# Nanobody substitutions at a helical site on a Spirochaetota acylphosphatase

A phenylalanine on a helix gives this site its most distinctive feature, an aromatic ring among small hydrophobic and charged neighbors. The target is an acylphosphatase from a Spirochaetota bacterium, and the binder is a 120-residue nanobody. Nothing here has been measured: every structure and every effect on binding is a computational prediction.

Target sequence: MPGVRKHLIIRGRVQGVFYRVSFQERAFALDVTGWVKNNYEGSVEAVIEGSEGSIDKLIKWCYHGPRGASVTDVEVKSEEHTGSFNTLSIKHGGW

Starting nanobody: QVQLQESGGGLVQPGGSLRLSCAASGSQSGYGFAGWYRQTPGNQRELVATIFHDGSPLYADSLKGRFTISRENAENTVYLQMNSLKPEDTAIYYCKYLDRVGEEVVGYYWGQGTQVTVSS

Backbone model:
């Protein structure tokens, strides 16, 4: 059963609205692994791996986001699946 | 550390109803994800319903509105109301809980499971 890997850049009013926490919880519910982080310029970036169905569901949610978010763009790039993640982590600054 | 207490399972006739509950004790935060999964012999656990920290639910497509998940924050308890039960709903139902403080996950927990049997 091949998994898929996607690299996402999510733009809009997407920081300060619990986007990363909401993303992590949905990934956790769908057995999607990878990471999600805030970028300095205001976007949210993620790399995710999972089944095609679970990944599609999570990306569909990304276009709407949590209550309070206003998503203007979701950039999706397919990458080669590696199986290198055990959970979906929120990346923070190093402090 | 969080301990999960599941209740509400049992034997019920087709068309009947059950209400499952999952109480999380020992949590200091009150914020987190909770959900219900089910498993039949020889199969992997499958999602039934979750409720996210913001109160929004997610349901497996196969439920067709027969089940409702809800959360009582004051008691840190999640409920699954199961109506119009069918024999194919027979399974062990597991509570899944993610405990967090802000953006930090403090722990991941599974309940021990509660049997639901739908049979005439």
């Amino acid at each position: 059963m091949p998994g898929v890997r996607k690299h996402l850049i999510i733009r809009g009013r997407v920081q300060g609205v619990f986007y990363r926490v909401s993303f992590q919880e949905r990934a956790f519910a769908l057995d999607v692994t990878g990471w999600v982080k805030n970028n300095y310029e205001g976007s949210v970036e993620a790399v995710i791996e999972g089944s095609e169905g679970s990944i599609d569901k999570l990306i569909k949610w990304c276009y709407h986001g949590p209550r309070g978010a206003s998503v203007t763009d979701v950039e999706v790039k397919s990458e080669e699946h590696t199986g290198s993640f055990n959970t979906l982590s929120i990346k923070h600054g190093g402090w | 550390q969080v301990q999960l207490q599941e209740s509400g399972g049992g034997l019920v006739q087709p068309g009947g109803s059950l209400r499952l509950s999952c109480a999380a004790s020992g949590s200091q935060s009150g914020y987190g994800f909770a959900g219900w999964y089910r498993q039949t012999p020889g199969n992997q656990r499958e999602l039934v319903a979750t409720i996210f920290h913001d109160g929004s639910p997610l349901y497996a497509d196969s439920l067709k509105g027969r089940f409702t998940i809800s959360r009582e924050n004051a008691e840190n308890t999640v409920y699954l109301q199961m109506n119009s039960l069918k024999p194919e709903d027979t399974a062990i139902y597991y509570c899944k809980y993610l405990d967090r403080v802000g953006e930090e996950v403090v722990g991941y927990y599974w309940g021990q499971g509660t049997q639901v049997t739908v049979s005439s």

Residues are numbered sequentially along each chain, without an antibody numbering scheme. At the start, the target's Phe28 is surrounded by the binder's Phe33 in CDR1 and Lys96, Leu98 and Tyr108 in CDR3. CDR2 lies against the target's Glu25, Arg26, Ala29 and Leu30, while CDR3 also reaches Arg20, Val21 and Gln24. Each step modifies the current lead, the best design up to that point, and is compared with it.

## 1. Phe52 to Tyr

Changing the binder's Phe52 to Tyr is expected to reduce affinity sharply, so the starting design remains the current lead. This CDR2 ring rests on the target's Glu25, Arg26 and Ala29. The variant cannot be placed reliably on the target, which suggests that an added hydroxyl is hard to accommodate here.

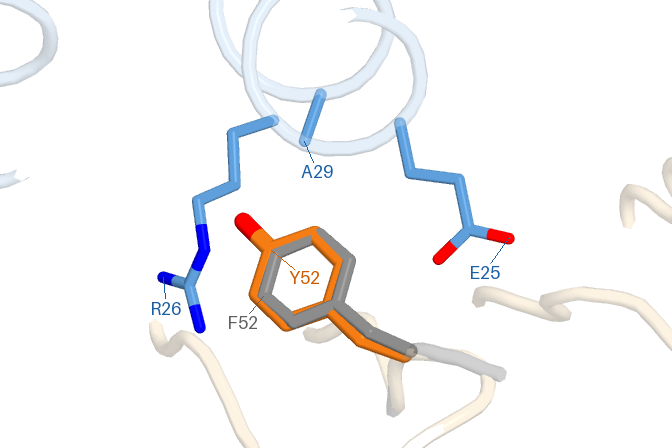
Phe52 to Tyr beside the target's Glu25, Arg26 and Ala29, with the old side chain in gray, the new one in orange and target residues in blue. These views use one predicted model apiece and draw its polar contacts as dashes; some don't hold up in repeat predictions, and the text doesn't count them.

## 2. Leu98 to Phe and Val105 to Phe

Together, Leu98 to Phe and Val105 to Phe in CDR3 are expected to enhance affinity greatly, and both are carried forward. Position 98 keeps its contact with the target's Phe28, and position 105, which only grazed Gln24, now packs there too. A cluster of aromatic rings plausibly buries Phe28 better, although neither substitution can be credited alone.

Elsewhere, the binder's Leu58 and Tyr59 gain contacts with the target's Lys57, while its His53 and Ser56 lose hydrogen bonds to Glu25 and Arg26, respectively.

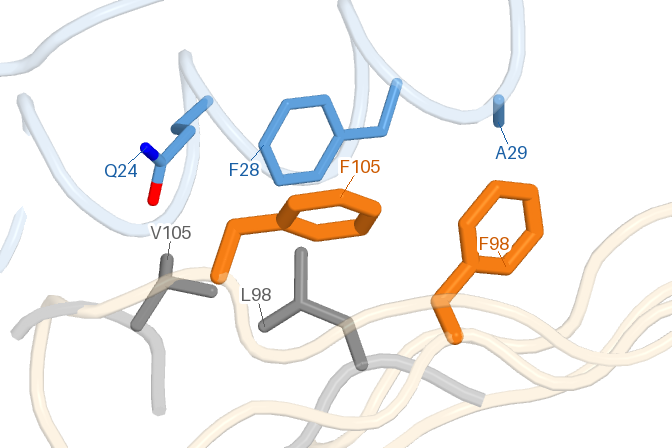
Leu98 to Phe and Val105 to Phe with the target's Gln24, Phe28 and Ala29.

## 3. Phe52 to Asp

A large reduction in affinity is expected from Phe52 to Asp in CDR2, and it is not kept. Asp forms a salt bridge with the target's Arg26 but gives up the ring's packing on Glu25 and Ala29. The binder shifts, and its Thr50 also leaves Ala29. A charge pair seems a poor substitute for broad nonpolar contact.

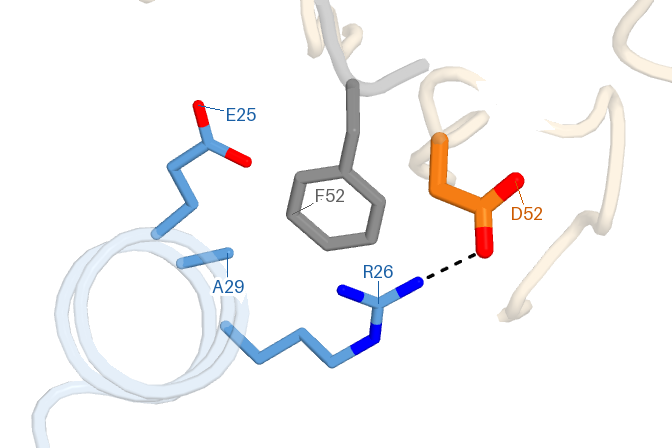
Phe52 to Asp with the target's Glu25, Arg26 and Ala29.

## 4. Leu58 to Ile

Leu58 to Ile, in CDR2, is expected to reduce affinity and is set aside. Leu touches the target's Leu30 and Lys57, whereas Ile reaches only Leu30. Branching nearer the backbone may suit this surface less well, even though the binder's Ser56 regains its hydrogen bond to Arg26.

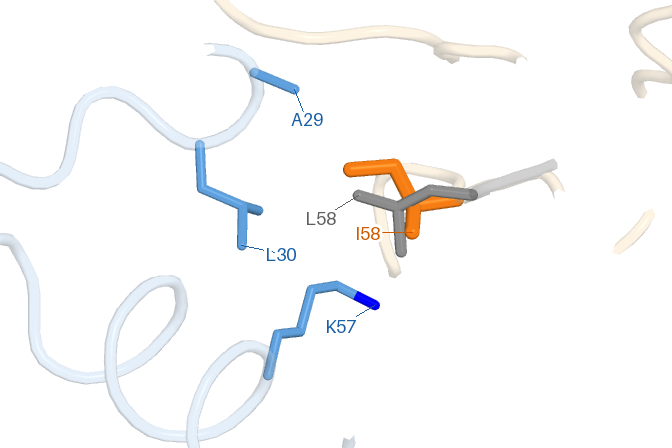
Leu58 to Ile with the target's Ala29, Leu30 and Lys57.

## 5. Arg100 to His

With Arg100 to His in CDR3, expected affinity is essentially unchanged, and Arg stays. In the current lead, Arg only brushes the target's Val21, Gln24 and Glu25, and His is similarly loose against Gln24, Glu25 and Phe28. One marginal contributor appears to replace another.

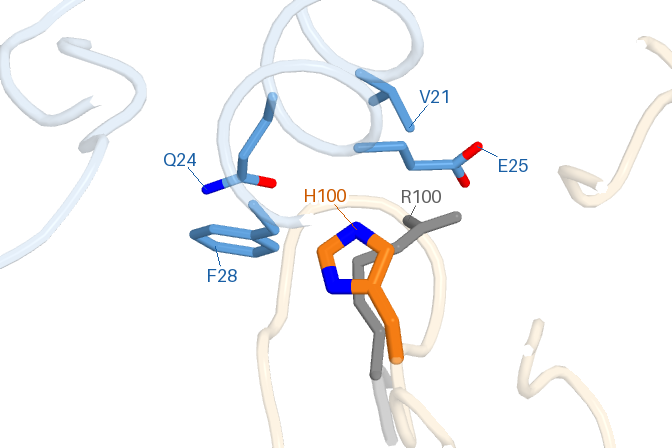
Arg100 to His with the target's Val21, Gln24, Glu25 and Phe28.

## 6. Asp54 to Gln

Replacing Asp54 of CDR2 with Gln is expected to reduce affinity substantially, so Asp is retained. Both barely reach the target's Arg26, and Gln also skims Arg67. The binder's Ser56 gains a backbone hydrogen bond to Arg26, while its Leu58 leaves Lys57. These changes explain little, though removing a negative charge near two arginines may matter.

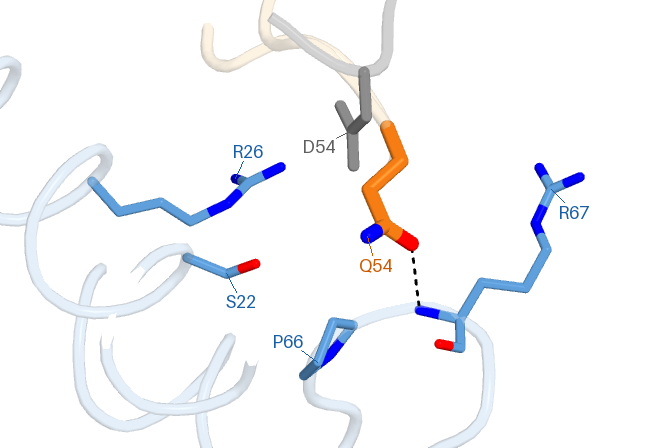
Asp54 to Gln with the target's Ser22, Arg26, Pro66 and Arg67.

## 7. Phe52 to His and Tyr59 to Phe

The CDR2 pair Phe52 to His and Tyr59 to Phe is expected to reduce affinity markedly and is dropped. No dependable binding arrangement emerges. Tyr59 bonds to the target's Lys57 through its backbone, which Phe could also do. That casts suspicion on the smaller, more polar ring at 52, but the effects are not separated.

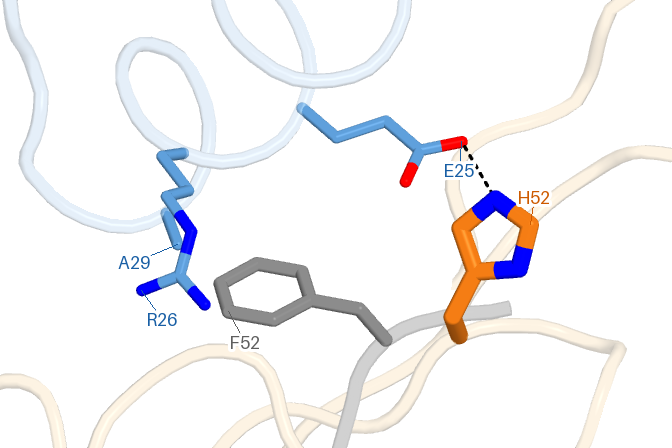
Phe52 to His with the target's Glu25, Arg26 and Ala29.

## 8. Asp54 to Asn and Tyr59 to Gly

Combining Asp54 to Asn with Tyr59 to Gly is expected to reduce affinity greatly, leaving the current lead in place. Asn makes no persistent contact with the target, while Gly preserves the backbone hydrogen bond to the target's Lys57. The lost charge or a more flexible CDR2 could be responsible, but the contacts do not settle it.

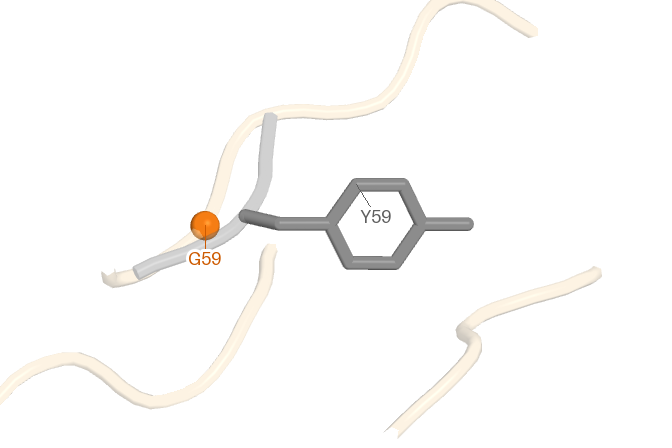
Tyr59 to Gly, with no target residue near enough to be drawn.

## 9. Asp54 to Glu and Arg100 to Leu

Asp54 to Glu in CDR2 and Arg100 to Leu in CDR3 are jointly expected to reduce affinity severely, and neither is adopted. Both original residues touch the target only lightly, yet the variant's position on it is uncertain. Glu keeps the negative charge, so either charge at 54 is not enough or Leu at 100 is costly.

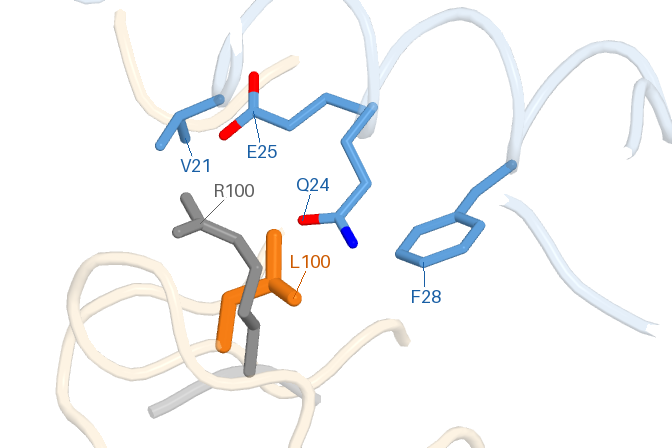
Arg100 to Leu with the target's Val21, Gln24, Glu25 and Phe28.

## 10. Arg100 to Tyr

Arg100 to Tyr is expected to enhance affinity, and this variant becomes the current lead. Where Arg made glancing contacts, Tyr packs against the target's Val21 and Glu25 and forms a hydrogen bond with Gln24. A large ring with a polar tip seems to suit this mixed surface better than Arg or the smaller His.

The binder's His53 also recovers its contacts with Glu25, and its Glu103 trades a salt bridge with Arg20 for packing on Phe18. Its Leu58 loses touch with the target's Lys57.

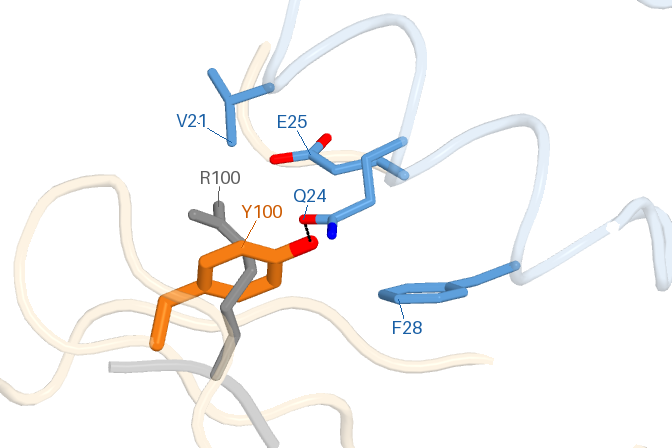
Arg100 to Tyr with the target's Val21, Gln24, Glu25 and Phe28.

## 11. His53 to Ser

An enhancement of affinity is expected from His53 to Ser in CDR2, which is carried forward. His packs against the target's Glu25 and forms a hydrogen bond with it, whereas Ser bonds through both side chain and backbone. The compact hydroxyl may let the loop sit more snugly. The binder's Phe33 also gains packing on the target's Phe28.

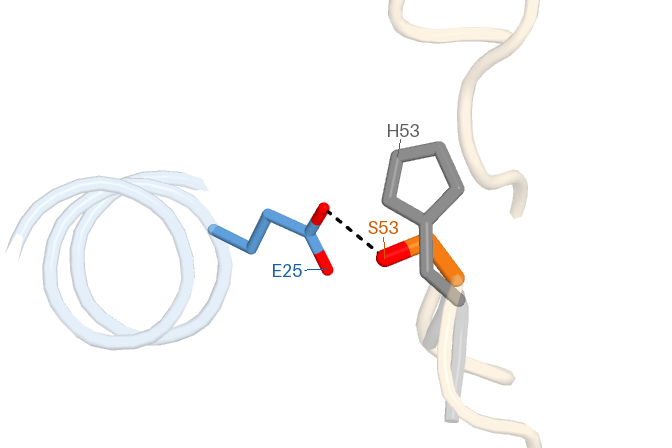
His53 to Ser with the target's Glu25.

## 12. Ser53 to Arg and Leu58 to Asp

Ser53 to Arg with Leu58 to Asp, both in CDR2, is expected to reduce affinity, and the pair is discarded. Arg forms a salt bridge with the target's Glu25, and Asp forms one with Lys57 in place of packing on Leu30. However, two salt bridges of the current lead disappear, from the binder's Asp54 to Arg26 and from its Asp61 to Lys57. The binder's Tyr100 also leaves Glu25. The new charge pairs, even with added framework contacts to Ala29, apparently do not repay these losses.

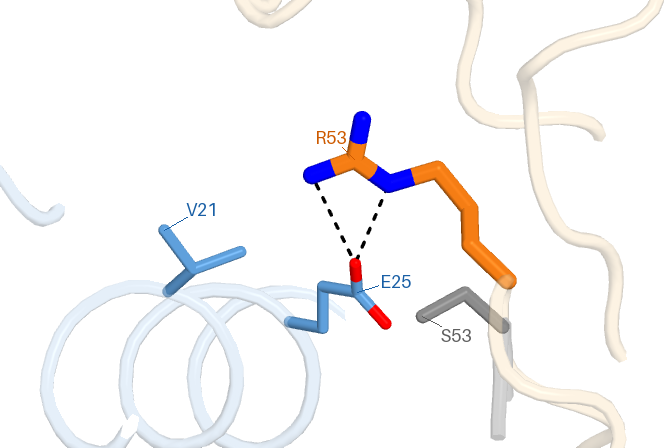
Ser53 to Arg with the target's Val21 and Glu25.

## 13. Phe52 to Glu

For Phe52 to Glu, affinity is expected to fall steeply, so Phe stays. The variant has no trustworthy placement on the target. Glu removes the ring covering the target's Glu25, Arg26 and Ala29, and its negative charge may also be unwelcome near Glu25.

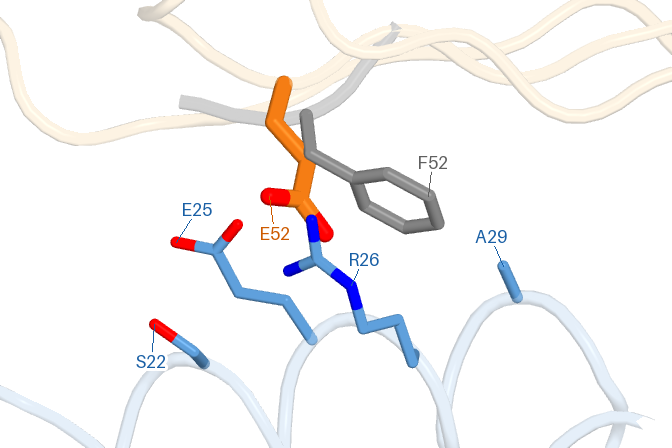
Phe52 to Glu, overlaid on the earlier design's pose, with the target's Ser22, Glu25, Arg26 and Ala29.

## 14. Glu103 to Asp

Shortening Glu103 of CDR3 to Asp is expected to leave affinity about the same, and Glu is kept. Asp still packs on the target's Val21 but no longer reaches Phe18, which suggests that this loop contact contributes little.

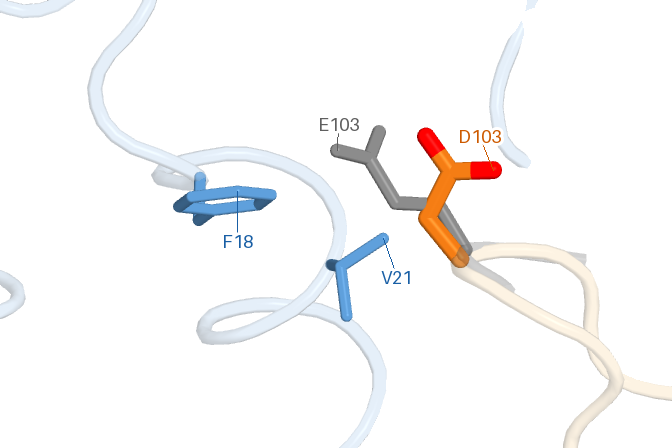
Glu103 to Asp with the target's Phe18 and Val21.

## 15. Thr50 to Glu

Thr50 to Glu in CDR2 is expected to reduce affinity strongly and is not taken forward. Both residues pack on the target's Ala29, whose methyl group offers a carboxylate no partner. The binder's Leu58 also loses Leu30, while its Glu103 regains the salt bridge with Arg20. A longer, charged side chain probably disturbs this nonpolar patch.

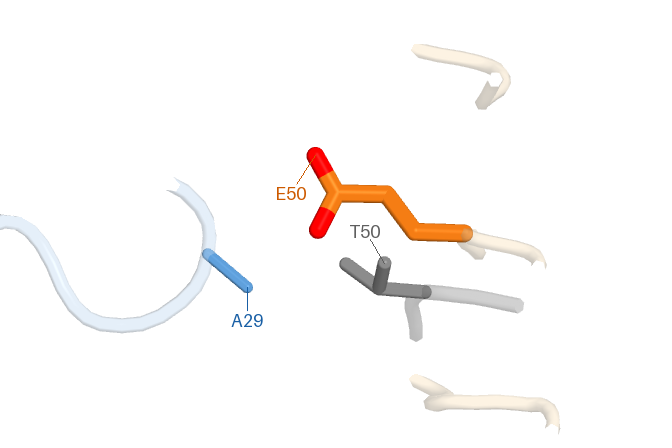
Thr50 to Glu with the target's Ala29.

## 16. Phe98 to Leu and Phe105 to Thr

Affinity is expected to drop greatly with Phe98 to Leu and Phe105 to Thr, so both CDR3 rings remain. Leu still touches the target's Phe28 and adds Glu25, but Thr leaves Phe28 for a hydrogen bond with Gln24. The binder's Tyr100 switches its own hydrogen bond from Gln24 to Glu25. As in step 2, the result points to aromatic packing around Phe28 without showing which ring matters more.

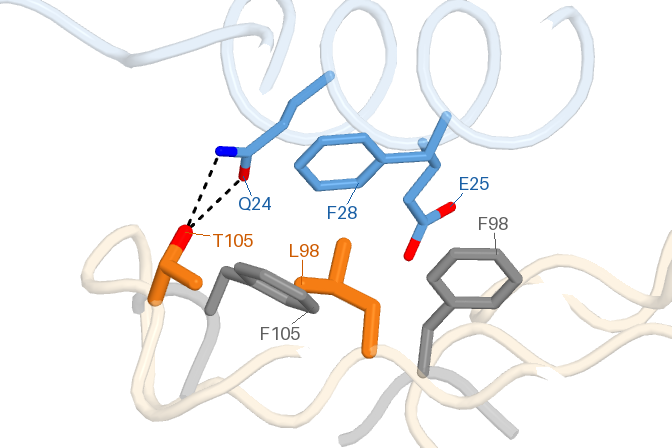
Phe98 to Leu and Phe105 to Thr with the target's Gln24, Glu25 and Phe28.

## 17. Phe33 to Ile and Ser56 to Glu

Phe33 to Ile in CDR1, together with Ser56 to Glu in CDR2, is expected to reduce affinity considerably, and the current lead stands. Ile keeps contact with the target's Glu25 but loses Phe28. Glu forms a salt bridge with the target's Arg26, which Ser hardly reached. Poorer coverage of Phe28 is a plausible cause, though neither substitution is tested alone.

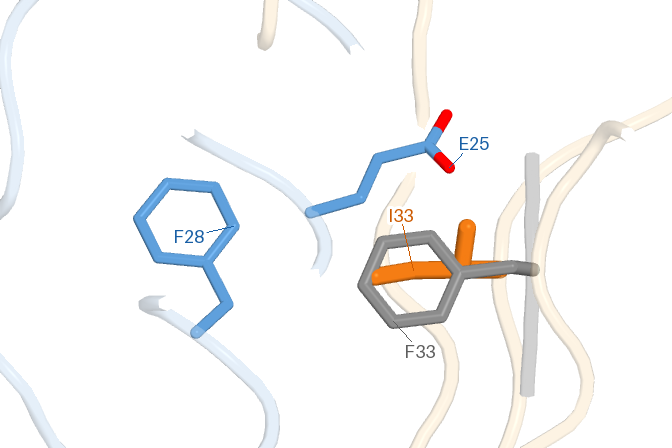
Phe33 to Ile with the target's Glu25 and Phe28.

## 18. Phe52 to Trp

Enlarging Phe52 to Trp is expected to reduce affinity sharply, and Phe is retained. Trp packs on the same target residues, Glu25, Arg26 and Ala29, and adds a hydrogen bond to the Glu25 backbone. The contacts do not explain the loss. Alongside the other variants at 52, it suggests a space closely matched to a plain phenyl ring.

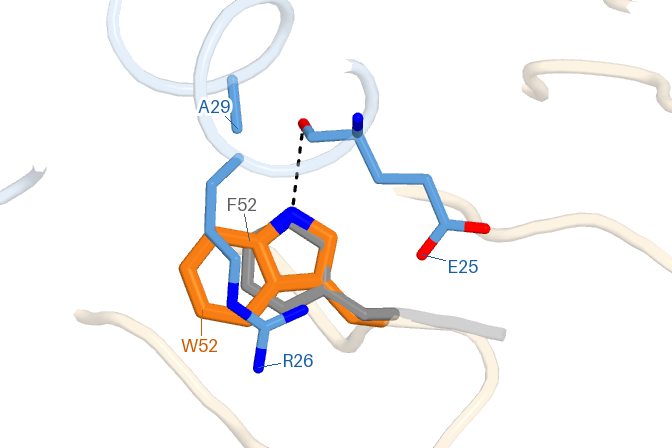
Phe52 to Trp with the target's Glu25, Arg26 and Ala29.

## 19. Phe52 to His and Ser53 to Arg

A large reduction in affinity is expected for Phe52 to His with Ser53 to Arg, and neither is kept. The pair replaces both the phenyl ring and the hydroxyl that engage the target's Glu25, and the complex cannot be modelled with confidence. Each substitution appeared in an earlier unfavorable pair, so their shares remain unknown.

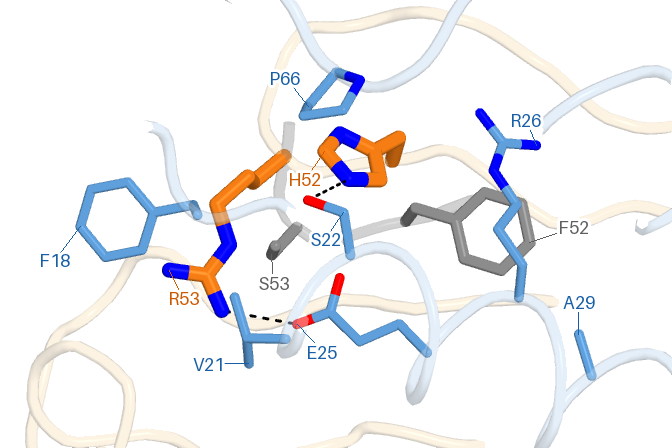
Phe52 to His and Ser53 to Arg with nearby target residues, including Ser22, Glu25, Arg26 and Ala29.

## The final design

The best design overall comes from step 11 and carries His53 to Ser, Leu98 to Phe, Arg100 to Tyr and Val105 to Phe. Its interface is predicted with confidence, and its expected affinity is far higher than that of the starting nanobody.

Final nanobody: QVQLQESGGGLVQPGGSLRLSCAASGSQSGYGFAGWYRQTPGNQRELVATIFSDGSPLYADSLKGRFTISRENAENTVYLQMNSLKPEDTAIYYCKYFDYVGEEFVGYYWGQGTQVTVSS

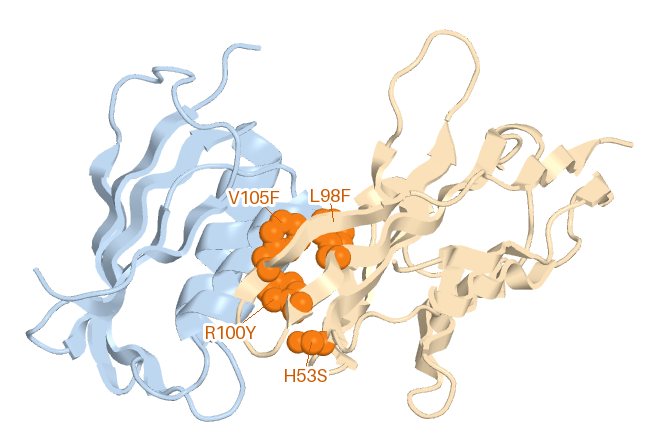
The whole final complex, with the target in pale blue, the binder in pale orange and side chains that differ from the start as orange spheres.

## What the predictions favor

The predictions favor aromatic packing along the target's helix. Its Phe28 is best served by phenylalanines at binder positions 33, 98 and 105, although these were only varied in pairs. The surface formed by the target's Glu25, Arg26 and Ala29 calls specifically for Phe at binder position 52, where Tyr, Trp, Asp and Glu each cause a large predicted loss.

Around this core, the binder does best with Tyr100 against Val21, Gln24 and Glu25, and with a small hydrogen-bonding Ser53 at Glu25. Uncharged Thr50 and Leu58 suit the target's Ala29 and Leu30. The binder's Asp54 and framework Asp61 pair with Arg26 and Lys57, and every design that replaces Asp54 fares much worse. Binder position 103 accepts either acidic residue.

The main things to avoid are resizing the ring at 52, placing charge against Ala29, and trading nonpolar packing for salt bridges. On this target, an added polar contact does not by itself mean higher predicted affinity.